# Antibody mutations against ribonuclease P protein component 2

The site on ribonuclease P protein component 2 poses a problem of mixed chemistry. Acidic and basic side chains lie among exposed hydrophobic ones, spread over helices, a strand and loops. An antibody Fv has to cover the nonpolar surface while accommodating charges of both signs.

Target sequence: MMDKIKTLPSSYREKKRYIIFKIISDEPVSFEELVKAVWRSSINLLGILGVAKTNLRVFPELYDAKKKIFVVRCLPKDVELIRLSVALITEINKKSVCIYSLGVAGTLKSVKTKYYL

Starting Fv: VH: EVQLQESGPSLVKPSQTLSLTCSVTGDVIILNFWSWIRKFPGNKLEYMGYISIGGTTFYHPSLKSRISITRDTSKNQYYLQLNSVTTEDTATYYCASSDDGVWGAGTTVTVSS VL: DIVLTQSPATLSVTPGDSVSLSCRASQSVYDYLHWYQQKSHESPRLLIKYASTLESGIPSRFSGSGSGTDFTLSINSVETEDFGMYFCQQRLGPLRTFGGGTKLEIK

Computed backbone of the complex, before any changes:
């Protein structure tokens, strides 16, 4: 059985963490390019099964290419591994980038309030 | 609990501007991502566009010359304006919170003379 | 544009049957694929988000699977309230697109 599927409301299931990242780049990075890079780096670090157990998700709604901010979800135990996998990304589709974490939150509401307003 | 309610005219003449309002309760409009979606006769759904948390808009390329999505944070409302309508714009229009998948009840707009 | 092709267009079943609905994307959308149900005279209801995550309040007889280009919505033991339209939607980027829908109807 896959560990990622639950029928209960999220407040009664496992807690999640939301890592907010900043992209520094001279050229625009599309969400598709970003998602590919995040997944590729995470798989390189953790393997396919390892990444699946982190509950990794990148949110298209929270990607702001003008503000250069995006959000990654994972389980609390994996925050530092996901931070590392993203920090290892130095190039996306031949565009030089530098990506670093701005913070971590326990809810998407906190993310929106603290980093997007 | 987040609730959305569309309001506006049900009949618009060709070449006029369609204007719809979405009133949002149970959430602060600036804290979310708000969209307009329409369903044509024959059950075809079209994503028209959105206004993001930061106020940045995205519009479907086929509508880009005619569409405007704006918001008023003091009234907790956001708006659709679609210029130069034709009979092909006849549809049921929905506002939606794209984060949560919450949709309004929809409002049917007929474009005819 | 990312095109979503749903099949079959219509699926006629008896309550109690188990069914699977298909959605195929013209390019990989990873797991950024949602499923919606729309009954007559109602707004769409989110069933499955991110290919396989069941939305809160949706019965466990619904499930989703797949990634990349091929996705399936499964209904185990269809109930009478399940008849209606089912749409897939990709959300990989700002231009979101819907499939043409599958009508689930009583046989």
């Amino acid at each position: 059985m896959m560990d990622k599927i639950k029928t209960l409301p999220s407040s009664y299931r496992e807690k999640k963490r939301y890592i907010i990242f900043k992209i520094i780049s001279d050229e625009p990075v599309s969400f598709e390019e970003l998602v590919k890079a995040v997944w590729r780096s995470s798989i390189n670090l953790l393997g396919i099964l390892g990444v699946a157990k982190t509950n990794l998700r990148v949110f298209p709604e929270l990607y702001d290419a003008k503000k250069k901010i995006f959000v990654v979800r994972c389980l609390p135990k994996d925050v530092e591994l996901i931070r590392l996998s993203v920090a290892l990304i130095t190039e996306i589709n031949k565009k030089s980038v530098c990506i670093y974490s701005l913070g971590v939150a326990g809810t998407l509401k906190s993310v929106k309030t603290k980093y997007y307003l | 609990e987040v609730q959305l309610q569309e309001s506006g005219p049900s009949l618009v003449k060709p070449s006029q501007t369609l204007s719809l309002t979405c009133s949002v309760t149970g959430d602060v409009i600036i804290l979310n991502f708000w969209s307009w979606i329409r369903k044509f006769p024959g059950n075809k759904l079209e994503y028209m566009g959105y206004i993001s948390i930061g106020g940045t808009t995205f519009y479907h390329p086929s509508l880009k010359s005619r569409i405007s999505i704006t918001r008023d944070t003091s009234k907790n409302q956001y708006y659709l304006q679609l210029n130069s309508v034709t009979t092909e714009d006849t549809a049921t229009y929905y506002c939606a919170s794209s984060d949560d998948g919450v949709w309004g009840a929809g409002t049917t707009v007929t474009v005819s003379s | 544009d990312i095109v979503l092709t749903q099949s079959p267009a219509t699926l006629s079943v008896t309550p109690g049957d188990s069914v699977s609905l298909s959605c195929r994307a013209s390019q990989s959308v990873y797991d950024y694929l949602h499923w919606y149900q729309q009954k007559s005279h109602e707004s769409p209801r989110l069933l499955i988000k991110y290919a396989s995550t069941l939305e809160s309040g949706i019965p466990s007889r619904f499930s989703g699977s797949g990634s990349g280009t091929d996705f399936t919505l499964s209904i185990n033991s269809v109930e009478t309230e399940d008849f209606g339209m089912y749409f897939c939607q990709q959300r990989l980027g700002p231009l979101r697109t819907f499939g043409g829908g599958t009508k689930l109807e009583i046989k």

HC and LC denote the antibody's heavy and light chains, each numbered sequentially from its first residue. All structures and effects described here are computed, and none has been confirmed by experiment.

Initially, the LC meets the target from Phe31 to Glu61, with salt bridges to Arg57 and Glu61. The HC also reaches target Glu61, along with Lys112, Tyr116 and Leu117. Each variant is built from and compared with the incumbent, the best design up to that point.

## Around target Arg57 and Glu61

LC Asp31Glu lengthens a CDR1 side chain that forms a salt bridge with target Arg57. Predicted binding is improved, and the variant becomes the incumbent. The glutamate keeps the bridge, and LC Tyr50 gains contact with target Phe59. The extra methylene may let the charges pair while the neighboring residues settle more comfortably.

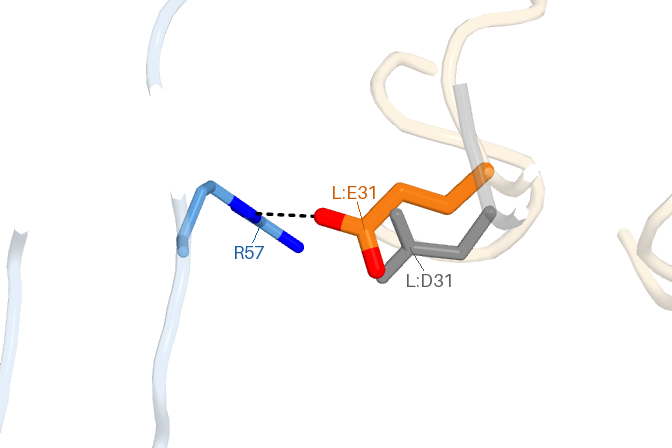
LC Asp31Glu beside target Arg57, with the old side chain in gray, the new one in orange and target residues in blue. Here and below, any dashes link polar atoms that lie close in one sampled model; only those that persist from model to model count as bonds in the text.

HC Phe33His + Ile53Leu changes the CDR1 ring lying against target Glu61 and the CDR2 residue touching target Lys112 and Tyr116. Predicted binding is essentially unchanged, so the incumbent stays. Histidine still touches Glu61 and adds a hydrogen bond to its backbone, while leucine reproduces the isoleucine contacts. The new bond may only repay the cost of taking a polar group out of water.

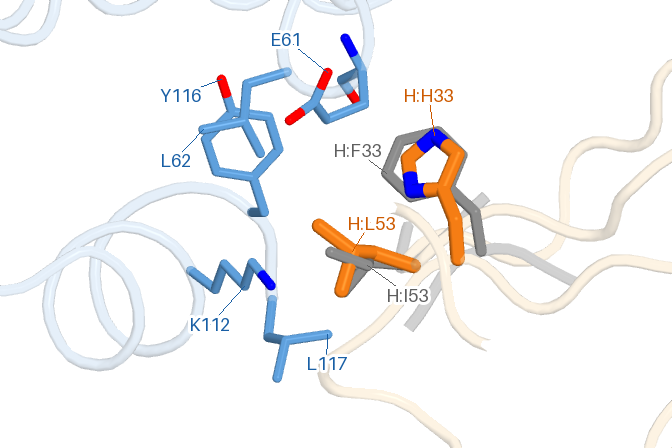
HC Phe33His + Ile53Leu with target Glu61, Lys112 and Tyr116.

In LC Tyr50Asp + Arg96His, the outgoing tyrosine rests against target Arg57 and Phe59 and hydrogen-bonds to Glu61, which the arginine only grazes. This variant is expected to be a weaker binder. The Fv shifts, LC Asp50 pairs with Arg57, LC Glu31 loses its own bridge, and LC His96 makes no lasting contact. The design seems to trade one salt bridge for another while giving up an aromatic surface, though either mutation could contribute.

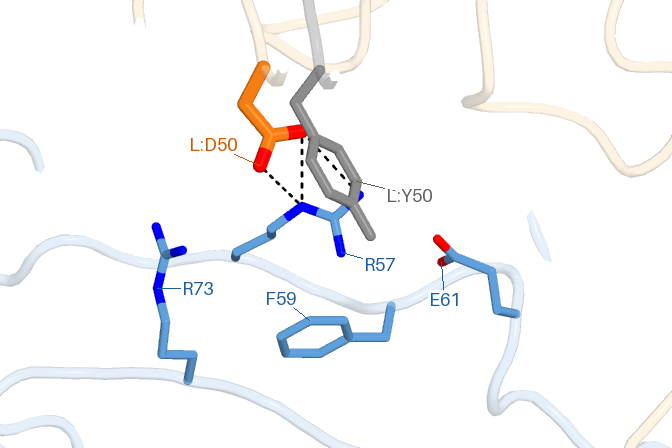
LC Tyr50Asp with target Arg57, Phe59 and Glu61.

## The HC loops facing target Asp64 and Lys112

HC Phe33Asn + Gly54Arg replaces the ring against target Glu61 and a glycine that just reaches target Tyr116. Predicted binding stays about level, and neither mutation is kept. Asparagine hydrogen-bonds to the Glu61 backbone. Arginine bridges to target Asp64, touches Tyr116 and hydrogen-bonds to the backbone of Tyr115, but also lies against the positively charged Lys67.

Elsewhere, the HC Leu31 backbone hydrogen-bonds to target Lys112, LC Thr53 hydrogen-bonds to Arg57, and LC Arg91 regains its initial bridge to Glu61. Repulsion from Lys67 may offset these additions.

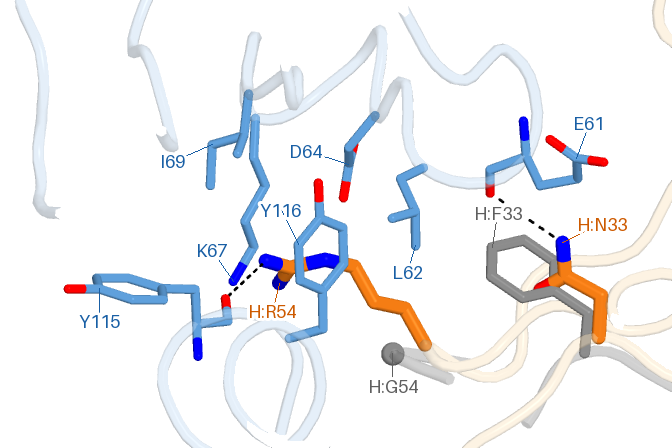
HC Phe33Asn + Gly54Arg with target Glu61, Asp64, Lys67, Tyr115 and Tyr116.

HC Asn32Asp puts a charge on a residue in marginal contact with target Lys112. There is no appreciable change in predicted binding, and the asparagine is retained. The aspartate does form a salt bridge with the lysine, but pairing with a flexible, well-hydrated side chain may yield little net benefit.

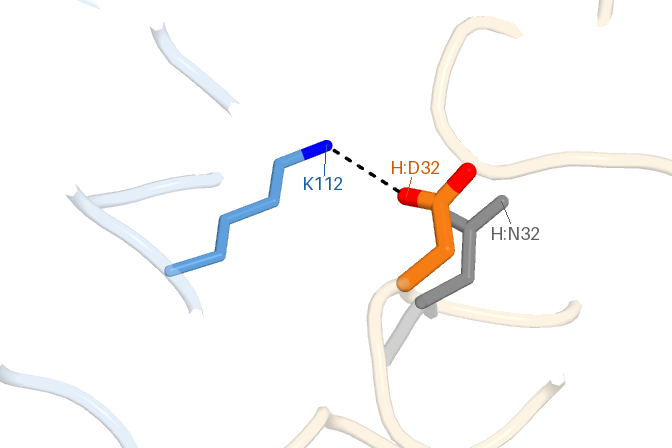
HC Asn32Asp beside target Lys112.

HC Phe33Gln + Gly54Ser again alters the phenylalanine on target Glu61 and the glycine near Tyr116. Predicted binding is greatly improved, making this the new incumbent. Glutamine lies against Glu61, and serine hydrogen-bonds to target Asp64. The bond from the HC Leu31 backbone to Lys112 and the bridge from LC Arg91 to Glu61 also appear, but both accompanied Phe33Asn + Gly54Arg without a net gain.

Neutral polar groups plausibly suit this acidic patch, with serine reaching Asp64 without bringing a positive charge to Lys67. The two mutations' shares cannot be separated.

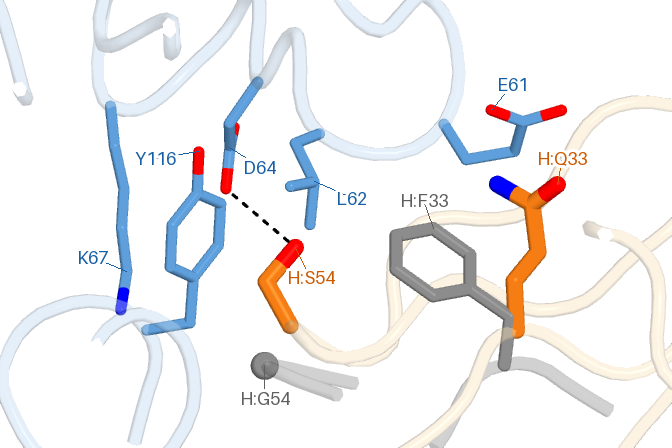
HC Phe33Gln + Gly54Ser with target Glu61, Asp64, Lys67 and Tyr116.

HC Leu31Phe + Ser54Ala exchanges a leucine that touches target Thr113 and Leu117, and removes the hydroxyl bonded to Asp64. Predicted binding is reduced. Phenylalanine keeps the Leu117 contact and the backbone bond to Lys112 but loses Thr113, while alanine only brushes Asp64 and Lys67. A poorer fit of the flat ring, the missing hydrogen bond, or both could be responsible.

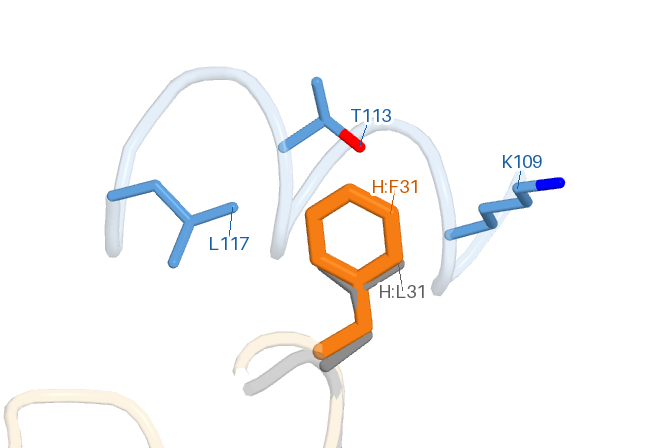
HC Leu31Phe with target Thr113 and Leu117.

With HC Gln33Glu + Ser54His, the residues changed are those meeting target Glu61 and Asp64. The result is expected to be a much weaker binder. Glutamate makes little contact with Glu61, and LC Arg91 loses its bridge there. Histidine keeps a hydrogen bond to Asp64, touches Lys67 and Tyr116, and bonds to the Tyr116 backbone, while HC Asn32 gains a bond to Lys112. Repulsion between the two glutamates is the likeliest cause, although histidine's bulk may also matter.

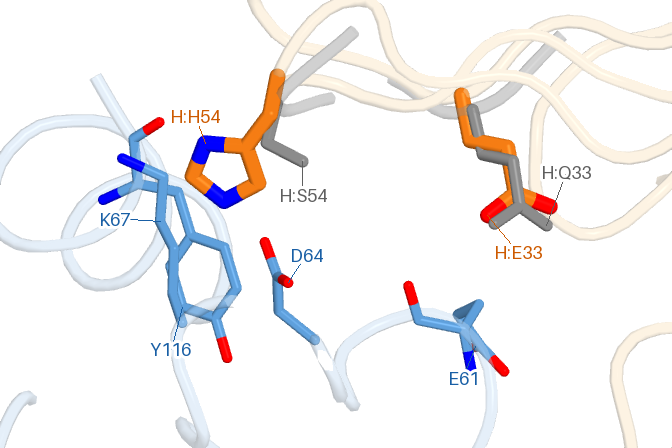
HC Gln33Glu + Ser54His with target Glu61, Asp64, Lys67 and Tyr116.

HC Leu31Asn, on its own, makes a polar residue of the leucine that meets target Thr113 and Leu117 and bonds through its backbone to Lys112. Predicted binding falls. Asparagine is left skimming Lys112 and Leu117, and a new hydrogen bond from HC Asn32 to Lys112 does not make up the difference. An amide of similar size apparently cannot replace leucine's hydrophobic fit.

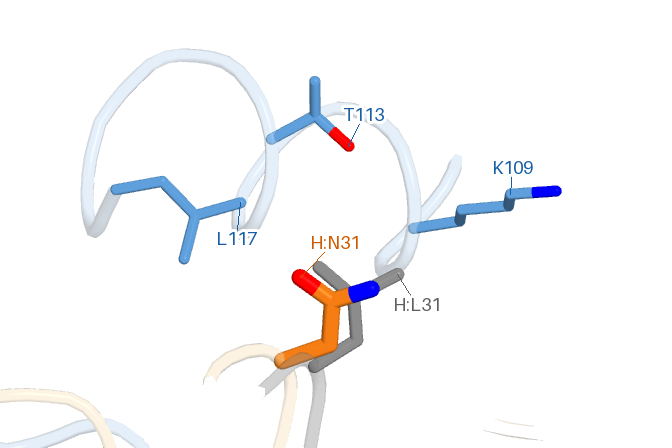
HC Leu31Asn with target Thr113 and Leu117.

## LC CDR1 and the surface around target Val35

HC Ile53Phe + LC Tyr32Met changes both sides of the interface. The isoleucine touches target Lys112 and Tyr116, and the tyrosine covers target Phe31, Val35 and Pro60 while hydrogen-bonding to the Val58 backbone. Predicted binding is sharply reduced. No reliable bound arrangement emerges, so the new contacts cannot be assessed. Methionine lacks both the ring and the hydroxyl of tyrosine, which is a plausible explanation, but crowding by the phenylalanine is also possible.

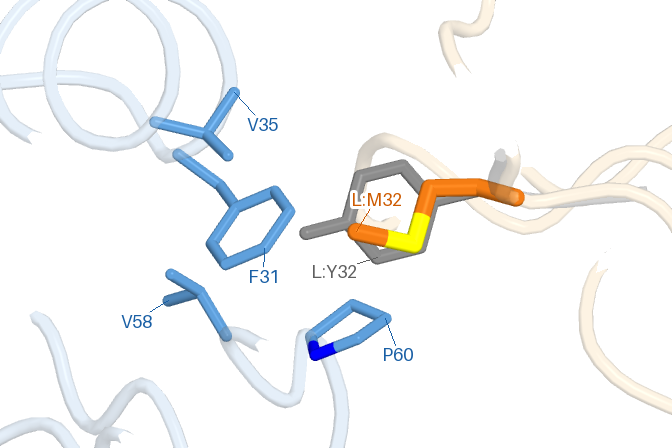
LC Tyr32Met, superimposed on the incumbent's pose, with target Phe31, Val35, Val58 and Pro60.

LC Tyr30Arg replaces the ring resting on target Val35 and Lys36. This variant is expected to bind far more weakly, and its placement on the target is uncertain. Here a single mutation accounts for the loss. Arginine probably covers the valine poorly and would bring a positive charge toward the lysine.

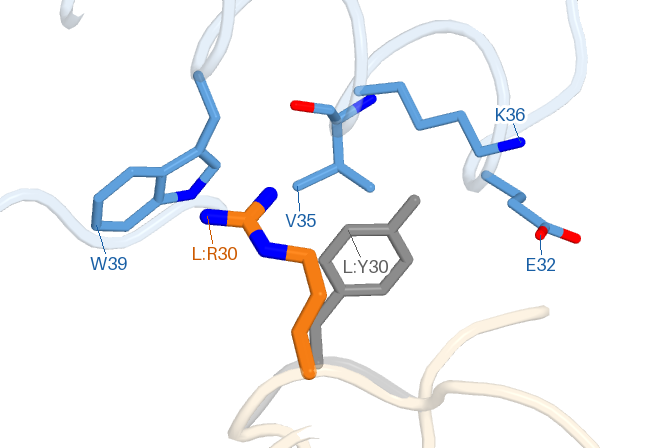
LC Tyr30Arg, superimposed on the incumbent's pose, with target Glu32, Val35, Lys36 and Trp39.

HC Asp99Lys + LC Tyr32Lys reverses a CDR3 charge next to target Glu61 and replaces the tyrosine spanning target Phe31, Val35, Val58 and Pro60. Predicted binding drops steeply, again without a dependable pose. A lysine near Glu61 could be attractive in principle, whereas one on the hydrophobic patch would be costly to bury. The result fits a need for LC Tyr32, but neither variant that replaces it does so in isolation.

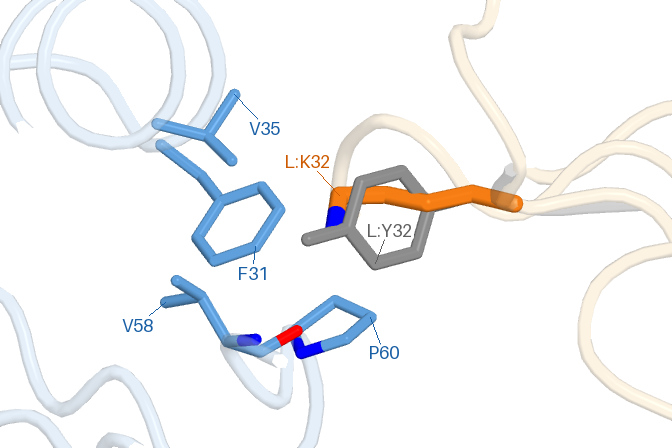
LC Tyr32Lys, superimposed on the incumbent's pose, with target Phe31, Val35, Val58 and Pro60.

HC Gln33Tyr + LC Tyr30Asp puts a ring where glutamine meets target Glu61 and removes the one on target Val35 and Lys36. A much weaker binder is expected. The Fv moves, leaving HC Tyr33 faintly touching Val35 and LC Asp30 against target Pro28, near the like-charged Glu27. HC Leu31 loses its backbone bond to Lys112 and its Thr113 contact, and LC Tyr32 leaves Phe31.

The HC mutation may contribute. Still, charges of both signs at LC position 30 now accompany large losses, suggesting that the aromatic surface is what matters there.

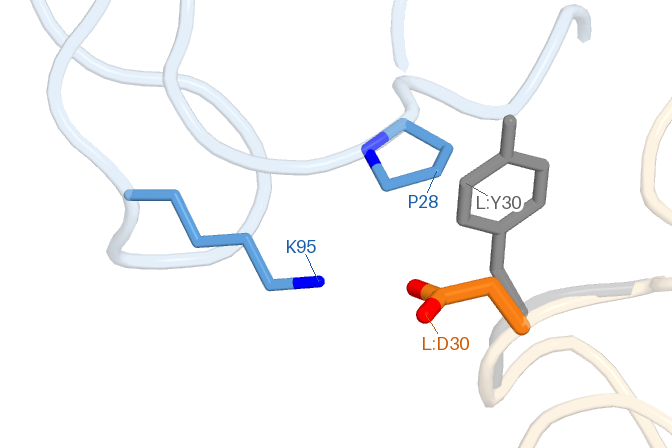
LC Tyr30Asp, with the old binder superimposed on the new pose, near target Pro28 and Lys95.

## The rim near target Glu32 and Leu117

LC Leu92Phe enlarges a CDR3 residue touching target Phe31 and Glu32. Predicted binding holds about steady, so leucine stays. The ring contacts Glu32, Val35 and Lys36 but gives up Phe31, while LC Tyr30 reaches target Trp39 and LC Pro94 meets Glu32. This looks like an exchange of comparable contacts.

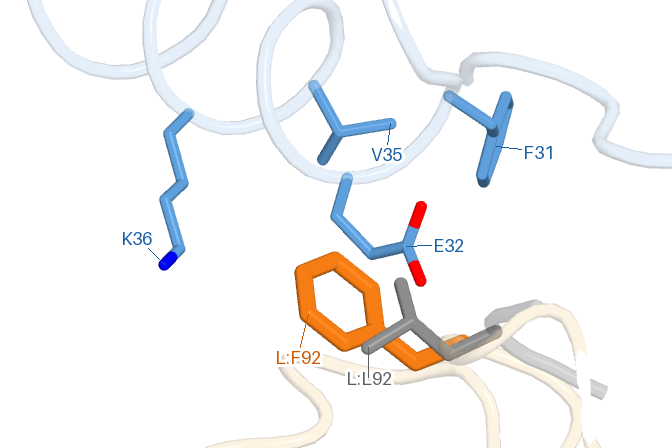
LC Leu92Phe with target Phe31, Glu32, Val35 and Lys36.

HC Ile30Thr + LC Gly93Thr alters an isoleucine touching target Leu117 and a glycine with no persistent target contact. The variant is expected to be a stronger binder and takes over as the incumbent. Neither threonine contacts the target consistently, so the interface does not explain the gain. An effect on loop shape is conceivable, through either mutation.

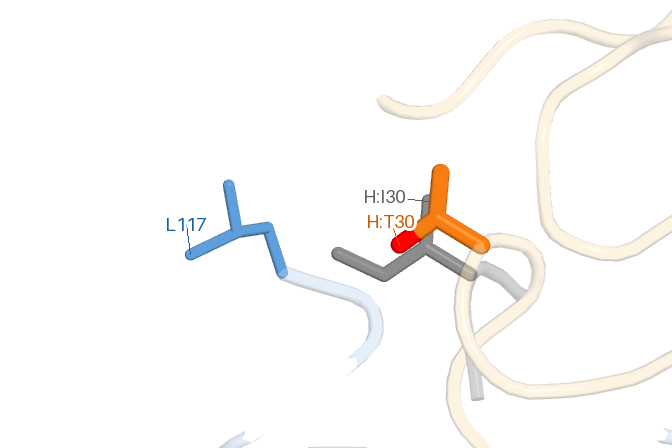
HC Ile30Thr near target Leu117.

HC Ser98His + LC Gln27Lys changes residues in glancing contact with target Glu61 and Glu32, respectively. Predicted binding is effectively unchanged, and the incumbent stands. Histidine only brushes Glu61 and Lys112, while lysine forms a salt bridge with Glu32. As with HC Asn32Asp, a new ion pair brings no evident gain, perhaps because water competes well for both partners.

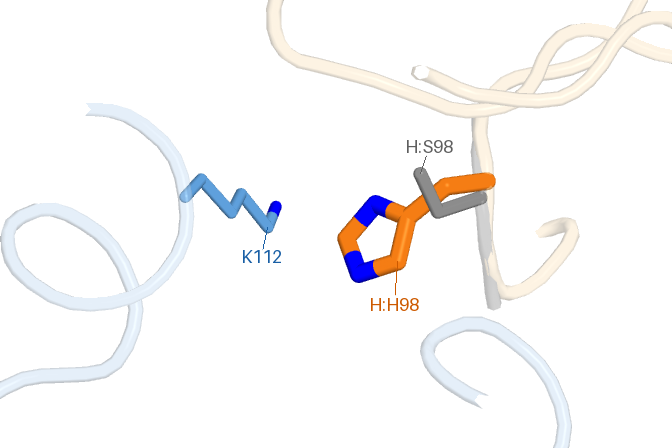
HC Ser98His near target Lys112.

## The resulting interface

The best design carries HC Ile30Thr + Phe33Gln + Gly54Ser and LC Asp31Glu + Gly93Thr. It has a confidently modelled interface, and its predicted binding is greatly improved over the starting Fv.

Final Fv: VH: EVQLQESGPSLVKPSQTLSLTCSVTGDVITLNQWSWIRKFPGNKLEYMGYISISGTTFYHPSLKSRISITRDTSKNQYYLQLNSVTTEDTATYYCASSDDGVWGAGTTVTVSS VL: DIVLTQSPATLSVTPGDSVSLSCRASQSVYEYLHWYQQKSHESPRLLIKYASTLESGIPSRFSGSGSGTDFTLSINSVETEDFGMYFCQQRLTPLRTFGGGTKLEIK

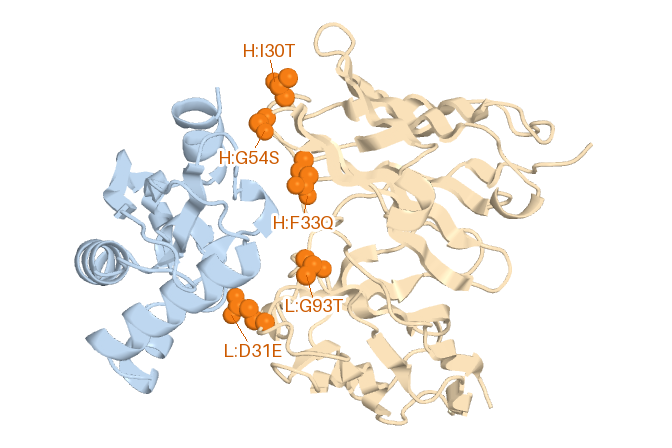
The whole final complex, with the target in pale blue, the Fv in pale orange and side chains that differ from the start as orange spheres.

The predictions favor aromatic cover for the surface around target Val35. The clearest case is LC Tyr30, while paired mutations support LC Tyr32, which also hydrogen-bonds to the Val58 backbone. LC position 92 accepts leucine or phenylalanine. Target Arg57 is best served by glutamate at LC 31 with tyrosine at LC 50, and target Glu61 pairs with LC Arg91.

On the HC side, the predictions favor leucine at position 31 against target Thr113 and Leu117, and isoleucine or leucine at 53 against Lys112 and Tyr116. Neutral glutamine at 33 with a small serine at 54 is the best combination tried near Glu61 and Asp64, although the serine's hydrogen bond is not among the final design's main contacts. The threonines at HC 30 and LC 93 are favored together for reasons that remain unclear.

The predictions argue against charged replacements for the LC CDR1 tyrosines, a polar residue at HC 31, and an acid at HC 33 facing Glu61. Extra salt bridges to target Glu32, Asp64 or Lys112 bring no net predicted gain in these variants, so they are a poor reason to give up an existing hydrophobic contact.